Q: The target is a DUF2314 domain-containing protein, with this sequence: MTELPPGFRQIRLELAREKGHPEGARNFGYSFVAPLDESGHIDPALWAKHRDACRVLRFRPDEADESGHLVRRPGGSWAFRYDIHGSDDDEAGYRFGEEKFDVGEYVSIREDEDEIHTFRVVSVESLR

The starting nanobody, numbered sequentially along its chain, is: EVQLVESGGGLVQAGGSLRLSCVASGIPIEYRILAWYRQPPGNERDWVATIFLFFKVYADSVKGRFTVSRDNAKNTLYLQMNSLEPEDTATYYCWDSEAKIWGQGTLVTVSS

A model of the two together, with the target as the first chain:
Amino acid sequence: MTELPPGFRQIRLELAREKGHPEGARNFGYSFVAPLDESGHIDPALWAKHRDACRVLRFRPDEADESGHLVRRPGGSWAFRYDIHGSDDDEAGYRFGEEKFDVGEYVSIREDEDEIHTFRVVSVESLR
Amino acid sequence: EVQLVESGGGLVQAGGSLRLSCVASGIPIEYRILAWYRQPPGNERDWVATIFLFFKVYADSVKGRFTVSRDNAKNTLYLQMNSLEPEDTATYYCWDSEAKIWGQGTLVTVSS
Repeated sequence: MTELPPGFRQIRLELAREKGHPEGARNFGYSFVAPLDESGHIDPALWAKHRDACRVLRFRPDEADESGHLVRRPGGSWAFRYDIHGSDDDEAGYRFGEEKFDVGEYVSIREDEDEIHTFRVVSVESLR
Repeated sequence: EVQLVESGGGLVQAGGSLRLSCVASGIPIEYRILAWYRQPPGNERDWVATIFLFFKVYADSVKGRFTVSRDNAKNTLYLQMNSLEPEDTATYYCWDSEAKIWGQGTLVTVSS
């Protein structure tokens, strides 16, 4: 069994209030694993050592869930790359900057066609 | 090589319970995204439940009756099925999204 070092969290994001979702949506979001530093930002060195464990599940109402991995883009931003898009297509992922992942914080994710949605961090659970 | 083997299916009366098992080999399951699907006779496979560490999600038709879980020491995924209905009759499959493999299936028959 592979043991991860301390600092890895499972993070749940749910769609924040926006046009069409006046109360947000609990079934519209992401769940993913990432190492967080003490400030709540993703630790790129720990991510690089444990890439295979940094899985993501994207969930949407009335659609099949999609799974993938957390990847780091050139220039230091982050993305979710989905298994359906193949292992060599890092440009297909949904992108976000250096976000803080504490409960109650908001994270903006750029999706296809440059559409940006804001998500609320609803849980950050330690794996160990 | 990743392999998944389901077991625990059988004949049960409506209102009864069963626990299905899916034993994985070739991967440790702890950090995997794993799912249960079912295929009713003469129909397509339908999603039932997904587990990803602490995250668990269920199809509306089974919510409150089925519970997905795992035992990392046994490398086994479970589906606890309670309050079974005849409509739950199907072959149940486990699925690993990364390896894109199915198990061989285990048949559940719920009689009225």

A: All structures and effects on binding here are predicted, not measured.

Q: What does K to R at position 100, in the nanobody's CDR3, do?

A: Computed binding goes up, so R100 is carried forward. K100 touches the target's D83 and hydrogen bonds to its backbone, whereas R100 has no lasting target contact. The contacts don't explain the gain.

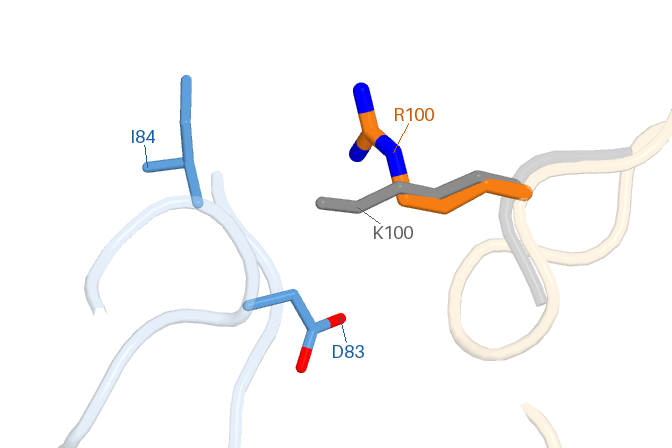
K to R at position 100 near target D83 and I84, with the old side chain gray, the new one orange and target residues blue. Here and below, any dashes link polar atoms that lie close in one sampled model; the text follows the consensus of the predictions, so the two can differ.

Q: And L to H at position 53, in CDR2?

A: Predicted binding is much weaker. L53 rests against the target's Q10 and L127, and with histidine no reliable binding mode emerges. A polar ring may be a poor substitute for leucine in this hydrophobic contact.

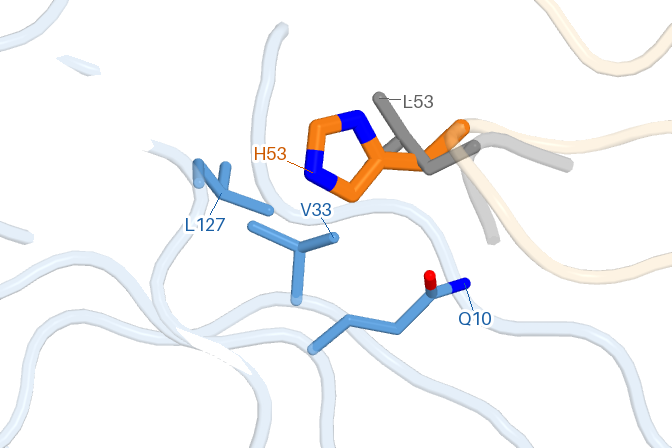
L to H at position 53, overlaid on the earlier pose, with target Q10, V33 and L127.

Q: How does S to R at position 97, in CDR3, fare?

A: It is far inferior by the score. S97 hydrogen bonds to the target's R55, while the mutant cannot be placed with confidence. Arginine probably crowds the site and brings like charges together.

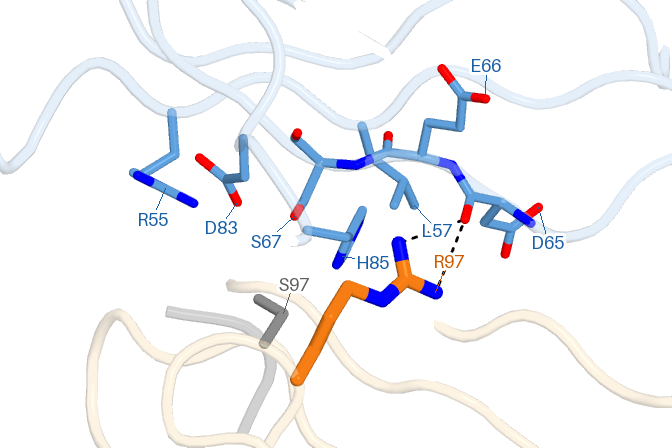
S to R at position 97, with target residues including R55, S67 and D83.

Q: What about E to R at position 98, next door?

A: Computed binding goes down. In the best design so far, E98 only grazes the target's R55, H69 and D83. R98 hydrogen bonds to the target's D52 backbone and lies against D52 and R55. Putting a positive charge beside R55 may cost more than the new bond gives.

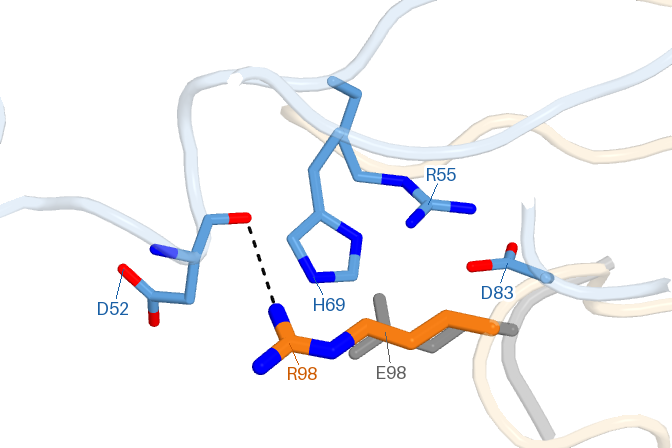
E to R at position 98, with target D52, R55, H69 and D83.

Q: And E to I at position 98?

A: This mutant is a much poorer predicted binder. Its placement is uncertain, though the glutamate it replaces makes only light contact. Since both replacements remove a negative charge, attraction to the target's R55 may matter here.

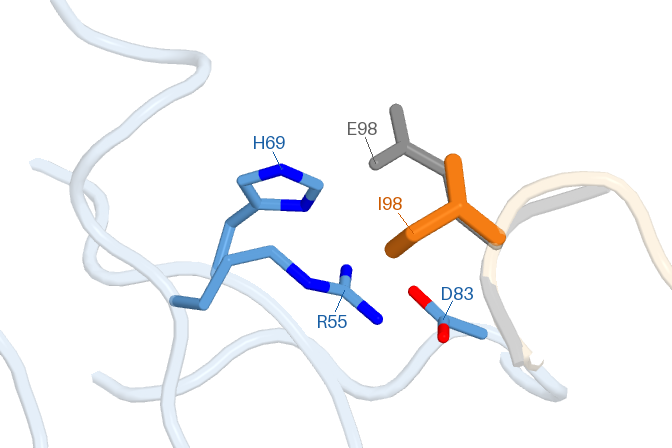
E to I at position 98, overlaid on the earlier pose, with target R55, H69 and D83.

Q: What happens with Y to K at position 31, in CDR1?

A: The mutation is computed to be strongly unfavorable. Y31 lies against the target's L4 and L127, and lysine leaves no dependable pose. A flexible, charged side chain presumably covers those leucines less well than a broad ring.

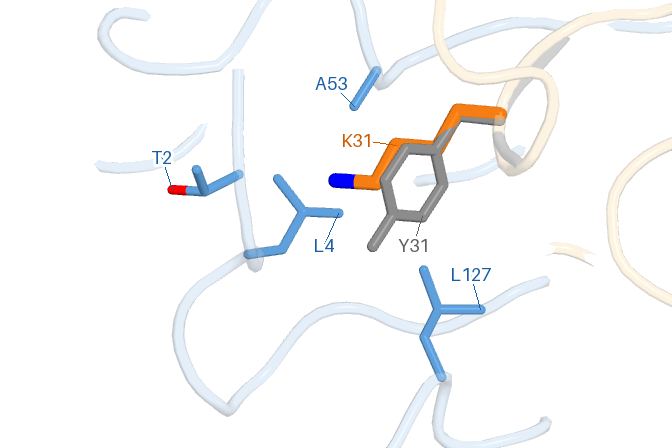
Y to K at position 31, overlaid on the earlier pose, with target T2, L4, A53 and L127.

Q: How about I to L at position 33, also in CDR1?

A: Predicted binding is far weaker. I33 sits against the target's R55, L57 and S67, but the leucine mutant finds no convincing fit. The two residues are equal in size and similarly hydrophobic, so shape is the likely issue.

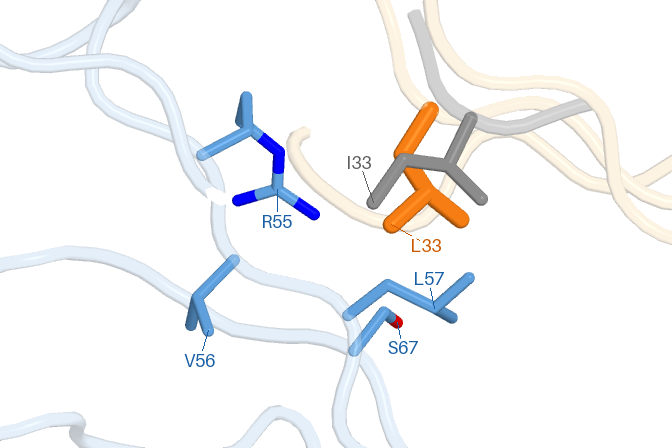
I to L at position 33, with target R55, V56, L57 and S67.

Q: What does F to E at position 52, in CDR2, do?

A: Computed binding goes down sharply. F52 covers the target's strand residues S31, F32, V33, R55, V56 and L57, and makes a backbone hydrogen bond with Q10. Glutamate gives no trustworthy pose, plausibly because it puts a charge on a largely hydrophobic patch.

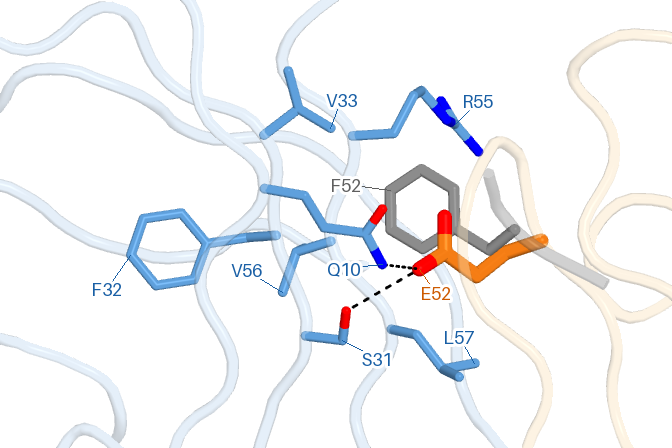
F to E at position 52, with target residues including V33, R55 and L57.

Q: And F to G at position 52?

A: It is also far inferior by the score, and the binding mode is unresolved. Glycine has no side chain to cover the patch, and may loosen the loop that bonds to the target's Q10.

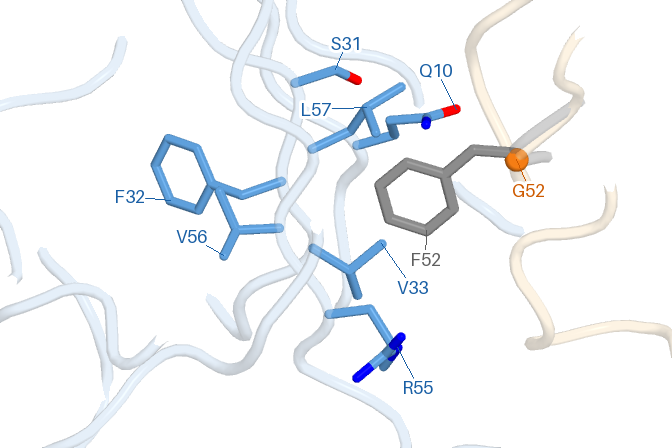
F to G at position 52, overlaid on the earlier pose, with target residues including Q10, V33 and L57.

Q: What comes of Y to V at position 31?

A: The result is a much poorer predicted binder. V31 touches the target's A53 instead of L4 and L127. Together with the lysine mutant, this suggests that the tyrosine's size and shape count, beyond simply being uncharged.

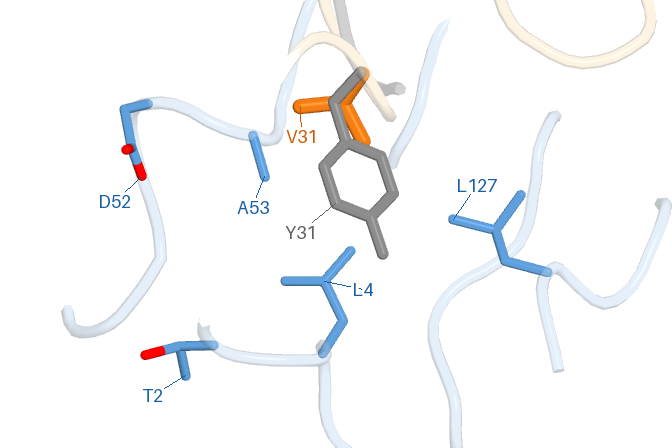
Y to V at position 31, with target residues including L4, A53 and L127.

Q: How does F to L at position 52 turn out?

A: It is computed to be very unfavorable. The broad contact of F52 gives way to an uncertain pose. Leucine is hydrophobic too, so the patch seems to need a larger, flatter side chain.

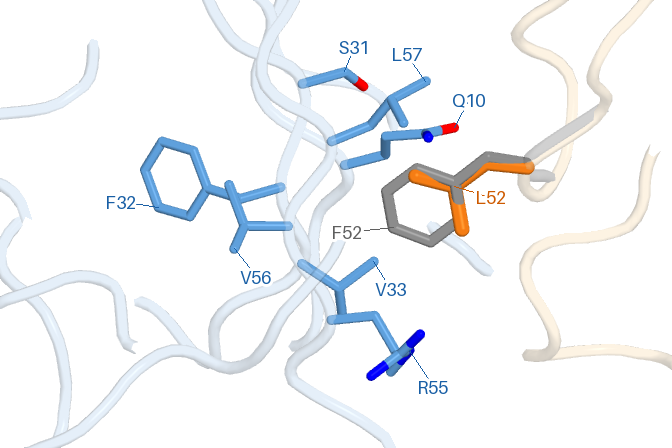
F to L at position 52, overlaid on the earlier pose, with target residues including V33, R55 and L57.

Q: What about V to N at position 57, in CDR2?

A: Predicted binding is stronger, and N57 joins R100 in the best design so far. V57 hardly reaches the target's D65, while N57 rests against it and forms a hydrogen bond, a natural pairing for an amide and an aspartate. The nanobody's W47 gains contact with target A64 and D65, and its T50 with target L57. Meanwhile its Y31 loses target L127, and its F52 loses target S31 and F32.

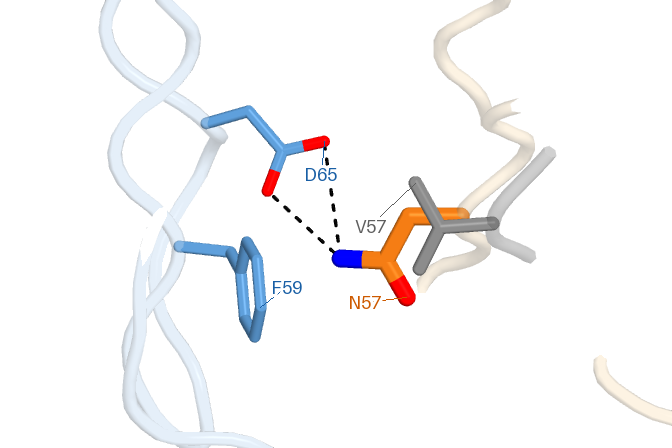
V to N at position 57, with target F59 and D65.

Q: And L to P at position 53?

A: Computed binding goes down steeply. The nanobody shifts, and P53 touches the target's M1 instead of Q10 and L127. Its framework residue Y37 now meets target A64 and D65, which W47 loses. Proline may distort the loop, and like histidine it removes the leucine's apparently useful packing.

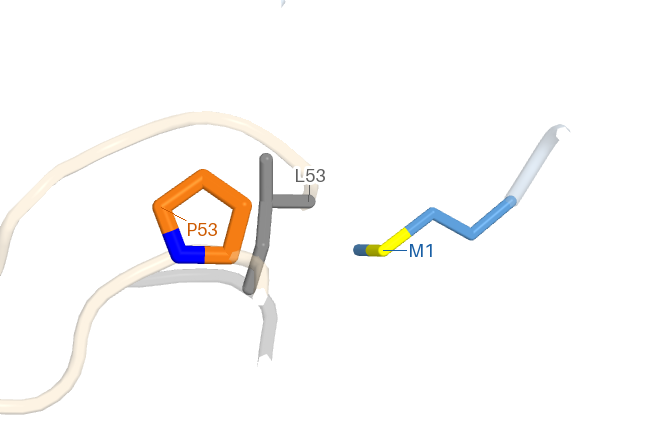
L to P at position 53, with the old binder overlaid on the new pose, beside target M1.

Q: What does F to W at position 52 give?

A: A better predicted binder, so W52 is kept. In the best design so far, F52 touches the target's V33, R55 and L57. W52 retains these and the backbone bond with Q10, and recovers S31, F32 and V56. The larger ring seems to fill the patch more fully, although the nanobody's Y31, I33 and T50 lose contact with target L4, S67 and L57, respectively.

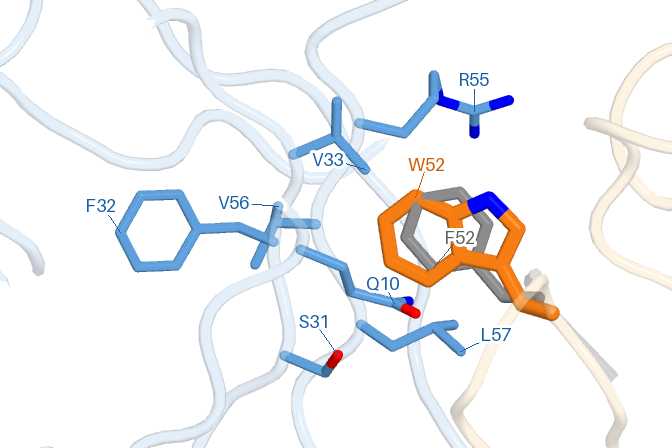
F to W at position 52, with target Q10, S31, F32, V33, R55, V56 and L57.

Q: With W52 in place, what does N to V at position 57 do?

A: Predicted binding is much weaker. The hydrogen bond to the target's D65 disappears, and valine only brushes that residue. The nanobody's W47 also loses target E63, and its F55 loses D65. Asparagine thus appears valuable with either aromatic residue at position 52.

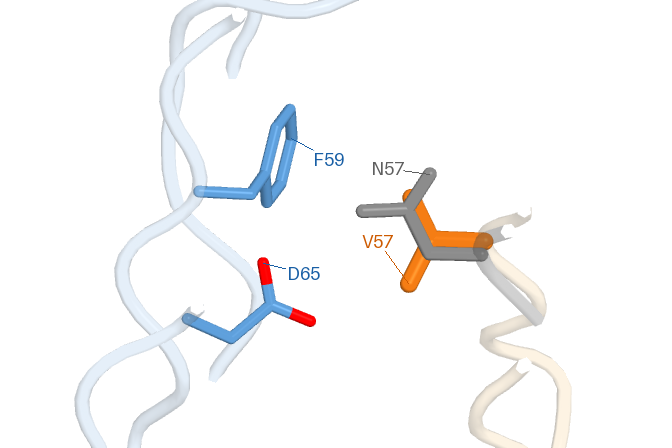
N to V at position 57, with target F59 and D65.

Q: And I to P at position 33?

A: It is inferior by the score. P33 still touches the target's R55 and L57, and the nanobody's Y31 regains target L127, but its R32 comes close to target R55. That repulsion, or a strained backbone, may be responsible. As with leucine, a nonpolar replacement doesn't match isoleucine.

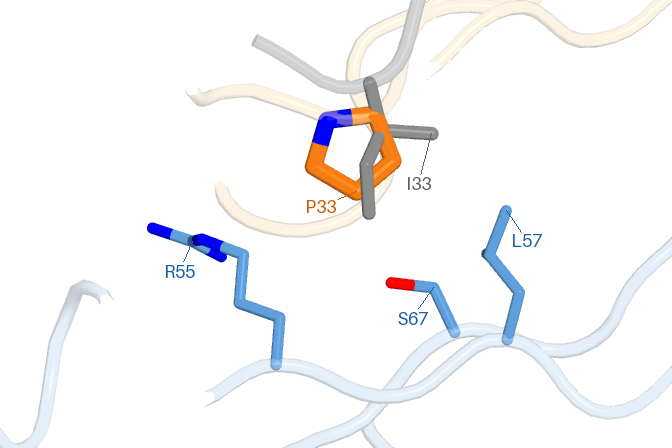
I to P at position 33, with target R55, L57 and S67.

Q: Which design is best overall?

A: The one combining K to R at position 100, V to N at position 57 and F to W at position 52. Its predicted binding is far stronger than the starting design's, and its interface is modelled with confidence. Its sequence is: EVQLVESGGGLVQAGGSLRLSCVASGIPIEYRILAWYRQPPGNERDWVATIWLFFKNYADSVKGRFTVSRDNAKNTLYLQMNSLEPEDTATYYCWDSEARIWGQGTLVTVSS

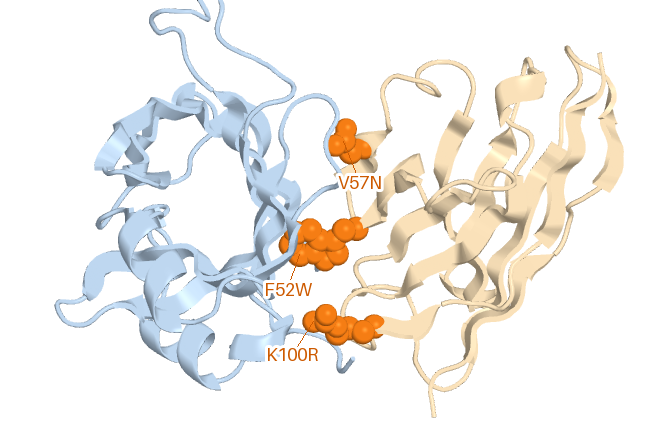
The final complex, with the target pale blue, the nanobody pale orange and side chains that differ from the start as orange spheres.

Q: What does this target want from a binder?

A: The predictions favor an interface led by CDR2. Position 52 takes a large aromatic, preferably tryptophan, over the target's strands around V33, R55 and L57. The nanobody's L53 and F54 cover target L127, with positions 52 and 54 making backbone hydrogen bonds with Q10, and its F55 lies against target L57 and F59. Asparagine at position 57 supplies a hydrogen bond to target D65, supported by the nanobody's T50 and W47.

They also favor keeping the nanobody's Y31, I33, S97 and E98, and having arginine at position 100 for reasons that remain unclear. They disfavor smaller or charged residues at 31 and 52, histidine or proline at 53, leucine or proline at 33, valine at 57, and added positive charge beside the target's R55.